# Substitutions in a minibinder against a 2Fe-2S ferredoxin

The target is a 2Fe-2S ferredoxin from Cyanophyceae.

Target sequence: MQSNSGIKVLICCNRTCRKSGSSRIFEIFKTNPIPEVEVIKVGCLGECGNGPMVLILPEEIWYWQVQPDEVSMIIQKHLRGHSPIKTMLYPKFHHN

Starting binder sequence: SFELLEKFLEAAEEHPDFRKGFINFTNPFSEEQRIELKKKFIEVAPKPKKEQAEFLKKLKKAAEEQKKKNQ

Modelled complex:
Amino acid sequence: MQSNSGIKVLICCNRTCRKSGSSRIFEIFKTNPIPEVEVIKVGCLGECGNGPMVLILPEEIWYWQVQPDEVSMIIQKHLRGHSPIKTMLYPKFHHN
Amino acid sequence: SFELLEKFLEAAEEHPDFRKGFINFTNPFSEEQRIELKKKFIEVAPKPKKEQAEFLKKLKKAAEEQKKKNQ
Repeated sequence: MQSNSGIKVLICCNRTCRKSGSSRIFEIFKTNPIPEVEVIKVGCLGECGNGPMVLILPEEIWYWQVQPDEVSMIIQKHLRGHSPIKTMLYPKFHHN
Repeated sequence: SFELLEKFLEAAEEHPDFRKGFINFTNPFSEEQRIELKKKFIEVAPKPKKEQAEFLKKLKKAAEEQKKKNQ
């Protein structure tokens, strides 16, 4: 039986990321809850100049420049469908 | 369906400077408006940089007007 350890979705919500829409991103996740997925506001992920940043743990998948209208694709394809979205990956940390 | 978003993200990956300019100015717009703007992004992305710059200039103006309406 697999572990019930939850997935954590960390959303950068410092001032720069909030001006770029991260509060709206958090709101969309909050209104579309997924079982065993916890959505967490964080102040800084260290990459805020390239935000809005969304980090998915424990996988360590970094999405960058995330726009509010793109969140539903993360929810449906990645979190429900288990298919990370290659075109949204932060290239600094994900090399293909 | 996510076909539009996938096409946008593919075009954006091929044109990183154009994407950066685009996303700076789309925050004030509604979801419906962003969909239409992304359709235009896809159309303009393969064009010469002069046309990309003209699109971004118009987008910046439109974004400033939209911010006033949102207040």

All structures here, and all verdicts on how a change affects binding, come from computation rather than measurement.

## 1. F2D

Binder Phe2, in the N-terminal loop, rests against target Ser72, Met73, Gln76 and Lys77. The F2D mutant is predicted to bind far worse than the starting design, which remains the incumbent. It cannot be placed reliably on the target. A small, charged aspartate is probably a poor cover for Met73 and the aliphatic parts of its neighbours.

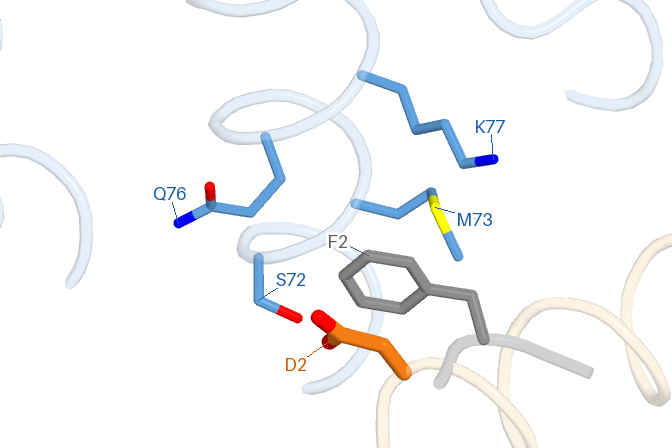
F2D beside target Ser72, Met73, Gln76 and Lys77, with the old side chain gray, the new one orange and target residues blue. In every panel, a dashed line is a polar contact in that particular model; the text follows the consensus of the predictions, so the two can differ.

## 2. K38S

In binder helix 3, Lys38 forms salt bridges with target Asp69 and Glu70. With serine here, predicted affinity is much lower, and the incumbent stays. No dependable bound structure emerges; serine may be too short to reach the acidic pair.

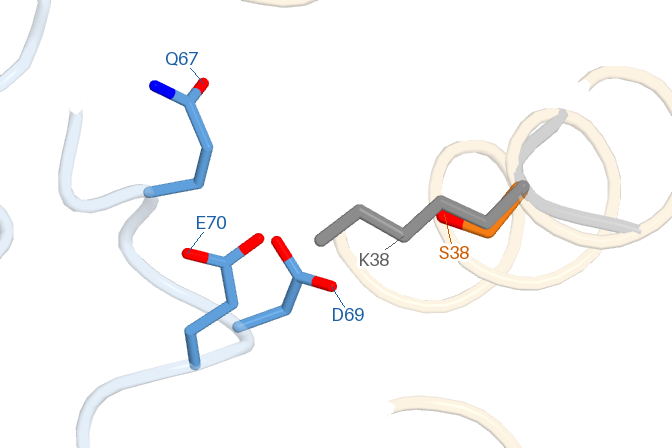
K38S laid onto the incumbent's pose, near target Gln67, Asp69 and Glu70.

## 3. F8Y

Phe8, in binder helix 1, only grazes target Glu70. The tyrosine mutant is predicted to bind better and becomes the incumbent. Tyr8 is just as peripheral, while binder Arg19 gains packing against target Gln65. A more polar ring may suit this edge, though its own contacts do not explain the gain.

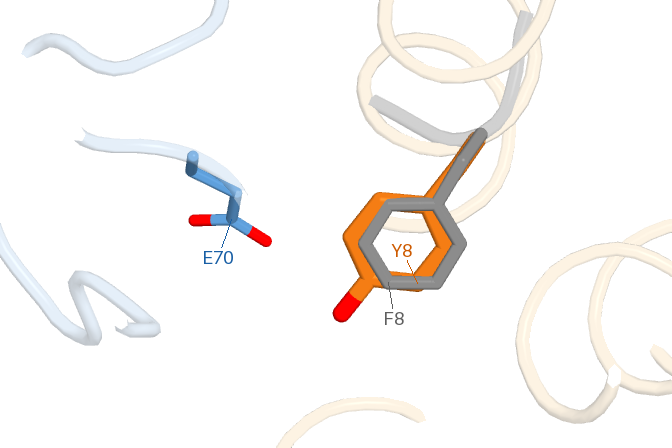
F8Y next to target Glu70.

## 4. Y8H

Histidine now replaces binder Tyr8, which brushes target Glu70. The substitution is predicted to be beneficial and is carried forward. His8 also makes little contact with Glu70. Binder Arg19 loses packing and a hydrogen bond with target Gln65, though it bonds to that residue's backbone in this mutant, and binder Glu31 loses packing against target Pro68. These changes offer no clear reason for the improvement.

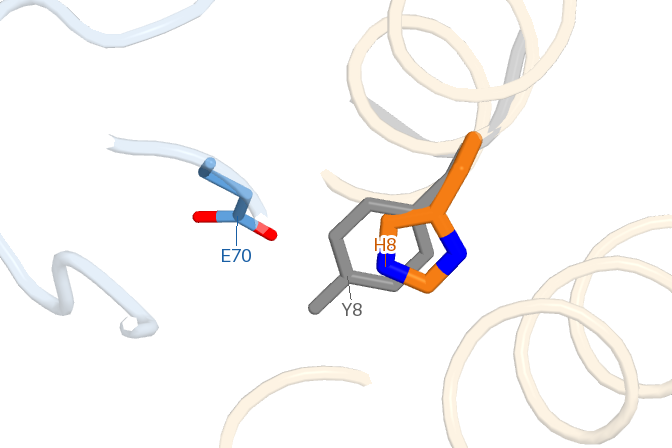
Y8H alongside target Glu70.

## 5. R19H

Arg19, in binder helix 2, hydrogen-bonds to the backbone of target Gln65 and forms a salt bridge with Glu70. R19H is predicted to bind far more weakly than the incumbent and is dropped. Its placement is uncertain. Histidine, shorter and mostly uncharged, probably cannot span both partners.

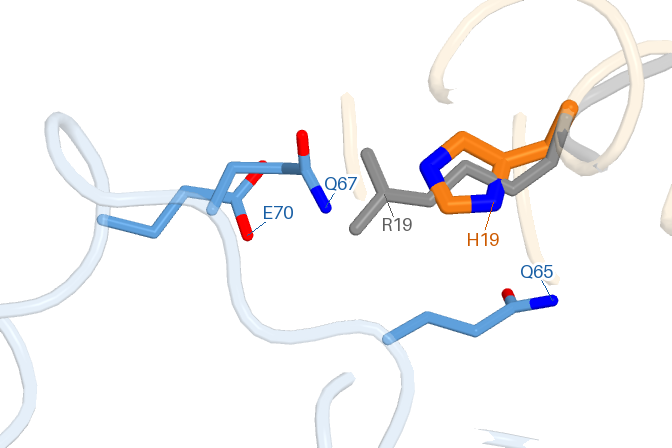
R19H overlaid on the incumbent's pose, with target Gln65, Gln67 and Glu70.

## 6. R19Y

Tyrosine takes the place of the same binder arginine, the link between target Gln65 and Glu70. Predicted affinity is much lower, so Arg19 stays. There is no trustworthy pose to inspect, but a large polar ring seems unable to stand in for a flexible, positively charged side chain.

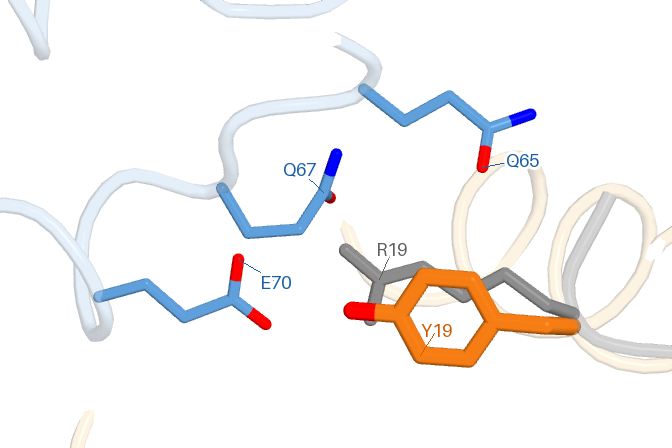
R19Y laid onto the incumbent's pose, beside target Gln65, Gln67 and Glu70.

## 7. K38D

Binder Lys38 lies against target Asp69 and pairs with the charges of both Asp69 and Glu70. Changing it to aspartate is predicted to be strongly deleterious, and the incumbent stands. Asp38 sits close to target Asp69, and binder Arg34 loses its packing against target Pro68. Repulsion between the carboxylates is the likely cause.

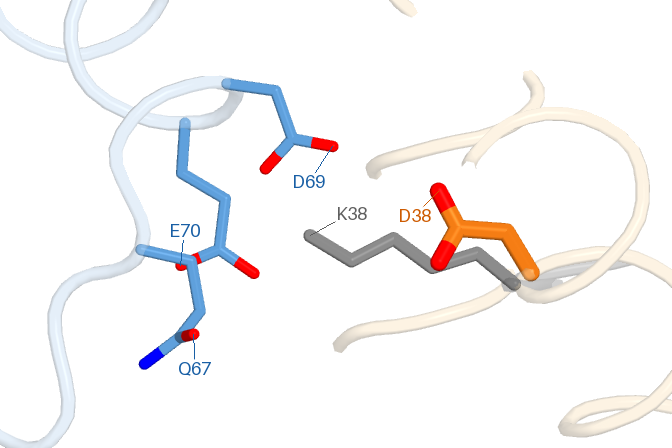
K38D with target Gln67, Asp69 and Glu70.

## 8. L5K

Leu5, in binder helix 1, nestles against target Glu70 and Met73. The lysine mutant is predicted to bind far worse and is set aside. Its binding mode is unresolved. Although acidic residues are nearby, putting a charge against Met73 probably costs more than a salt bridge could return.

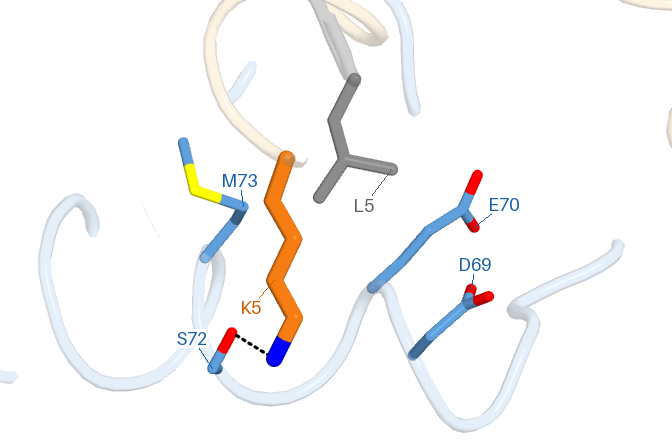
L5K among target Asp69, Glu70, Ser72 and Met73.

## 9. F2Q

Glutamine replaces binder Phe2, the ring covering target Ser72, Met73, Gln76 and Lys77. Predicted affinity falls far below the incumbent's. Gln2 only skims the same residues. Since glutamine is neutral, the result suggests that losing the ring's packing is costly even when no charge is introduced.

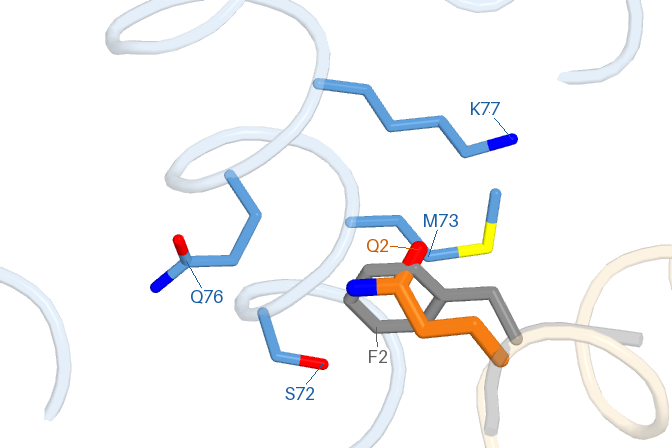
F2Q facing target Ser72, Met73, Gln76 and Lys77.

## 10. H8N

Binder His8, in light contact with target Glu70, becomes asparagine. This mutant is predicted to bind much more weakly, and His8 is kept. Asn8 has no consistent target contact, and the binder shifts. Binder Glu6 gains packing with target Lys77, and binder Leu9 gains packing and a backbone hydrogen bond with target Thr87. However, binder Arg19 loses its bonds to target Gln65 and Glu70, and binder Ile23 loses its packing against Gln65. A ring at position 8 may help indirectly, by maintaining the binder's orientation.

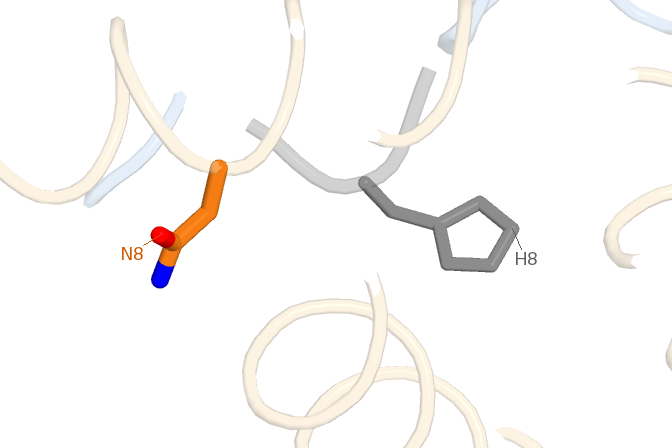
H8N with the old binder laid onto the new pose, and no target residue near enough to draw.

## 11. F2T

This substitution puts threonine where binder Phe2 meets target Ser72, Met73, Gln76 and Lys77. It is predicted to be deleterious and is not adopted. Thr2 retains only a glancing contact with Lys77, so it is probably too small to cover the patch.

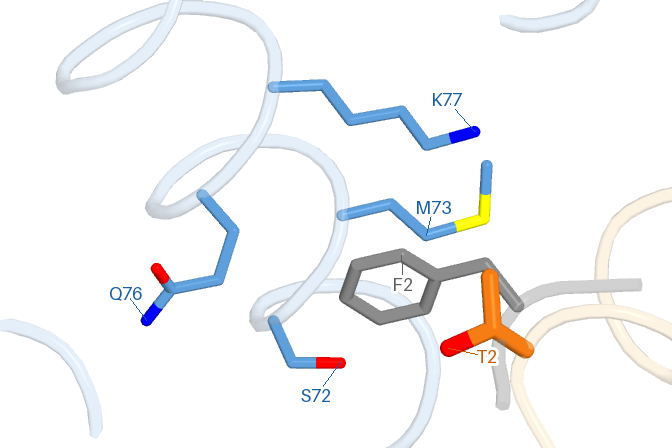
F2T near target Ser72, Met73, Gln76 and Lys77.

## 12. I23Y

Ile23, in binder helix 2, sits against target Gln65 and Gln67. I23Y is predicted to bind worse, leaving the incumbent in place. Tyr23 keeps that packing and adds a hydrogen bond to target Glu70. Binder Arg19 gives up its salt bridge to Glu70 and its bond to the Gln65 backbone, instead bonding elsewhere on Gln65 and touching target Trp64. Binder Leu9 also gains contact with target Thr87. Tyrosine may be displacing the arginine from a more valuable interaction with Glu70.

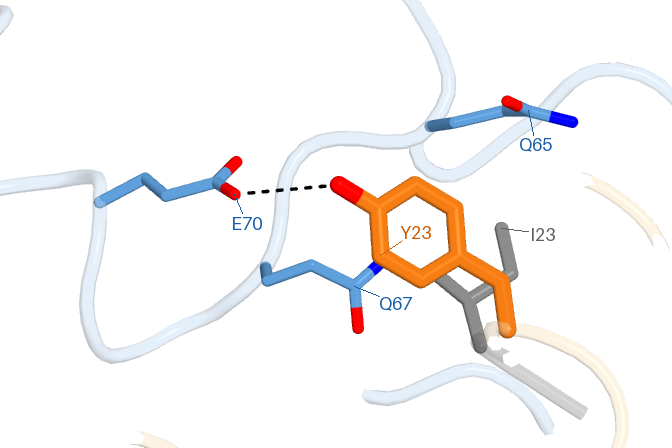
I23Y with target Gln65, Gln67 and Glu70.

## 13. K38N

Asparagine replaces binder Lys38, the salt-bridge partner of target Asp69 and Glu70. The mutant is predicted to bind more tightly and becomes the incumbent, with His8 retained. Asn38 hydrogen-bonds to Asp69, binder Leu5 gains packing against that same residue, and binder Arg34 gains a hydrogen bond to target Gln67. A positive charge thus appears unnecessary here. The amide may reach Asp69 where serine cannot, without aspartate's repulsion, while letting nearby residues settle closer.

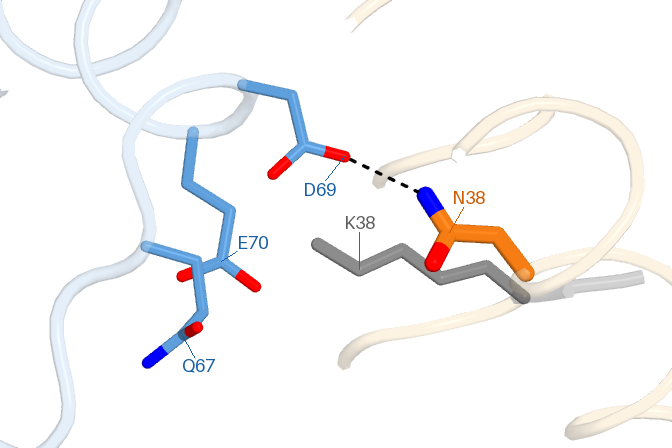
K38N beside target Gln67, Asp69 and Glu70.

## 14. L9M

Leu9, in binder helix 1, contacts target Met73 and Met88. Predicted affinity is lower with methionine, so leucine stays. Met9 lies against target Thr87 and Met88, leaving Met73. Binder Glu6 also loses contact with Met73, and binder Arg34 loses its hydrogen bond to target Gln67. Poorer coverage of Met73 may account for the decline.

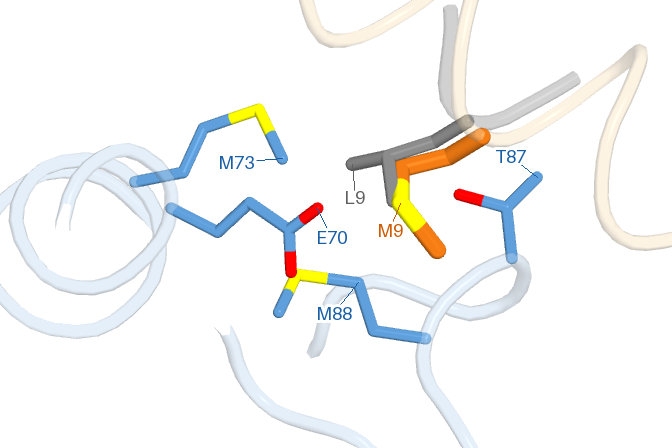
L9M amid target Glu70, Met73, Thr87 and Met88.

## 15. L9Y

Binder Leu9, tucked against target Met73 and Met88, is changed to tyrosine. The mutant is predicted to bind far worse and is discarded. It yields no convincing bound arrangement. The rigid, hydroxyl-tipped ring may be too bulky for the space by the methionines.

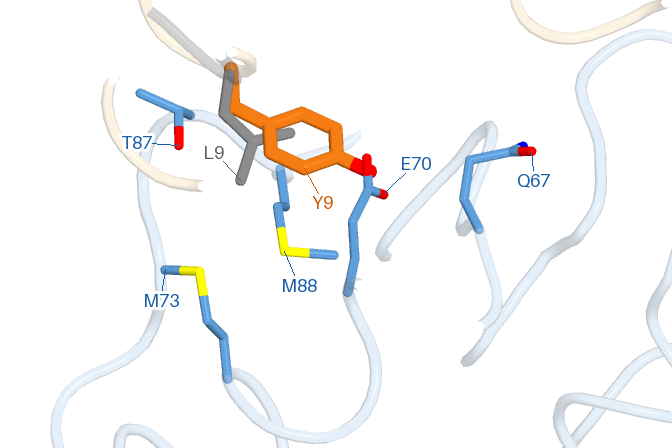
L9Y superimposed on the incumbent's pose, with target Gln67, Glu70, Met73, Thr87 and Met88.

## 16. L5I

Binder Leu5 now touches target Asp69, Glu70 and Met73. Swapping it for isoleucine is predicted to be roughly neutral, and the incumbent is retained. Ile5 keeps the same partners, although binder Phe2 loses packing with target Lys77, binder Leu9 loses target Met73, and binder Arg34 loses its bond to target Gln67. A hydrophobic side chain of the same size seems sufficient, and not every lost contact carries a clear penalty.

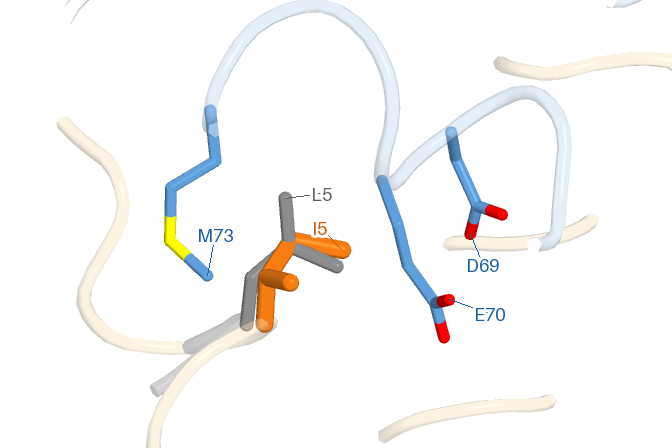
L5I against target Asp69, Glu70 and Met73.

## 17. F2P

Proline replaces binder Phe2, which still spans target Ser72, Met73, Gln76 and Lys77. The substitution is predicted to be strongly deleterious, and Phe2 remains. The mutant's position on the target is unclear. Proline's compact ring probably cannot supply the same packing surface, and it also constrains the backbone.

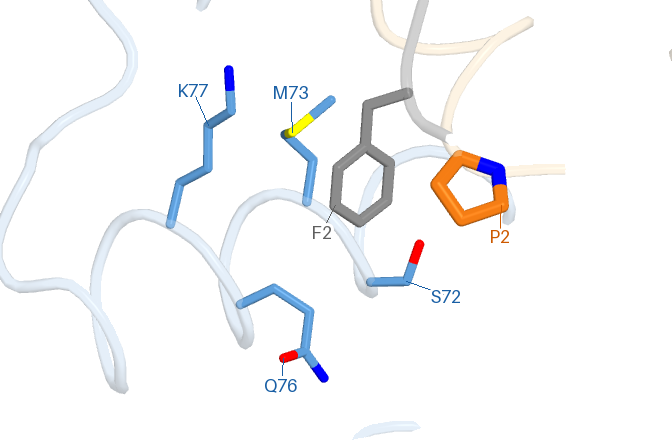
F2P by target Ser72, Met73, Gln76 and Lys77.

## The resulting design

The best design is mutant 13, which differs from the start by F8H (reached through tyrosine) and K38N. It is predicted to bind far better than the starting design, and its interface is modelled with confidence.

Final binder sequence: SFELLEKHLEAAEEHPDFRKGFINFTNPFSEEQRIELNKKFIEVAPKPKKEQAEFLKKLKKAAEEQKKKNQ

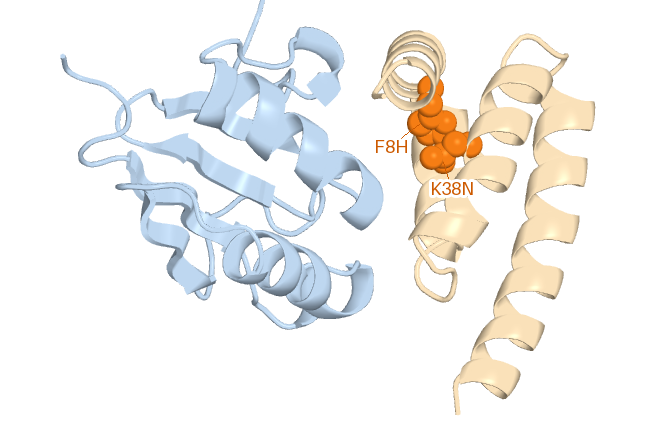
The whole final complex, with the target pale blue, the binder pale orange and the F8H and K38N side chains as orange spheres.

## What this target wants from a binder

The predictions favor hydrophobic cover around target Met73. On the binder, that means phenylalanine at position 2, leucine or isoleucine at 5, and leucine at 9, which also reaches target Met88. Smaller or polar residues at 2, lysine at 5, and methionine or tyrosine at 9 all lower predicted affinity.

Around target Asp69 and Glu70, they favor hydrogen-bond donors of suitable reach. Binder position 19 prefers arginine, linking Glu70 to the target's Gln65 backbone, and position 23 prefers isoleucine to a tyrosine that may compete with it. Position 38 does best with asparagine, followed by lysine; serine and aspartate are best avoided. Binder Glu6, Asn27, Glu31 and Arg34 add polar contacts in the model, but their alternatives are untested.

At binder position 8, despite little direct contact, the predictions favor a polar aromatic ring, histidine above tyrosine, and strongly disfavor asparagine.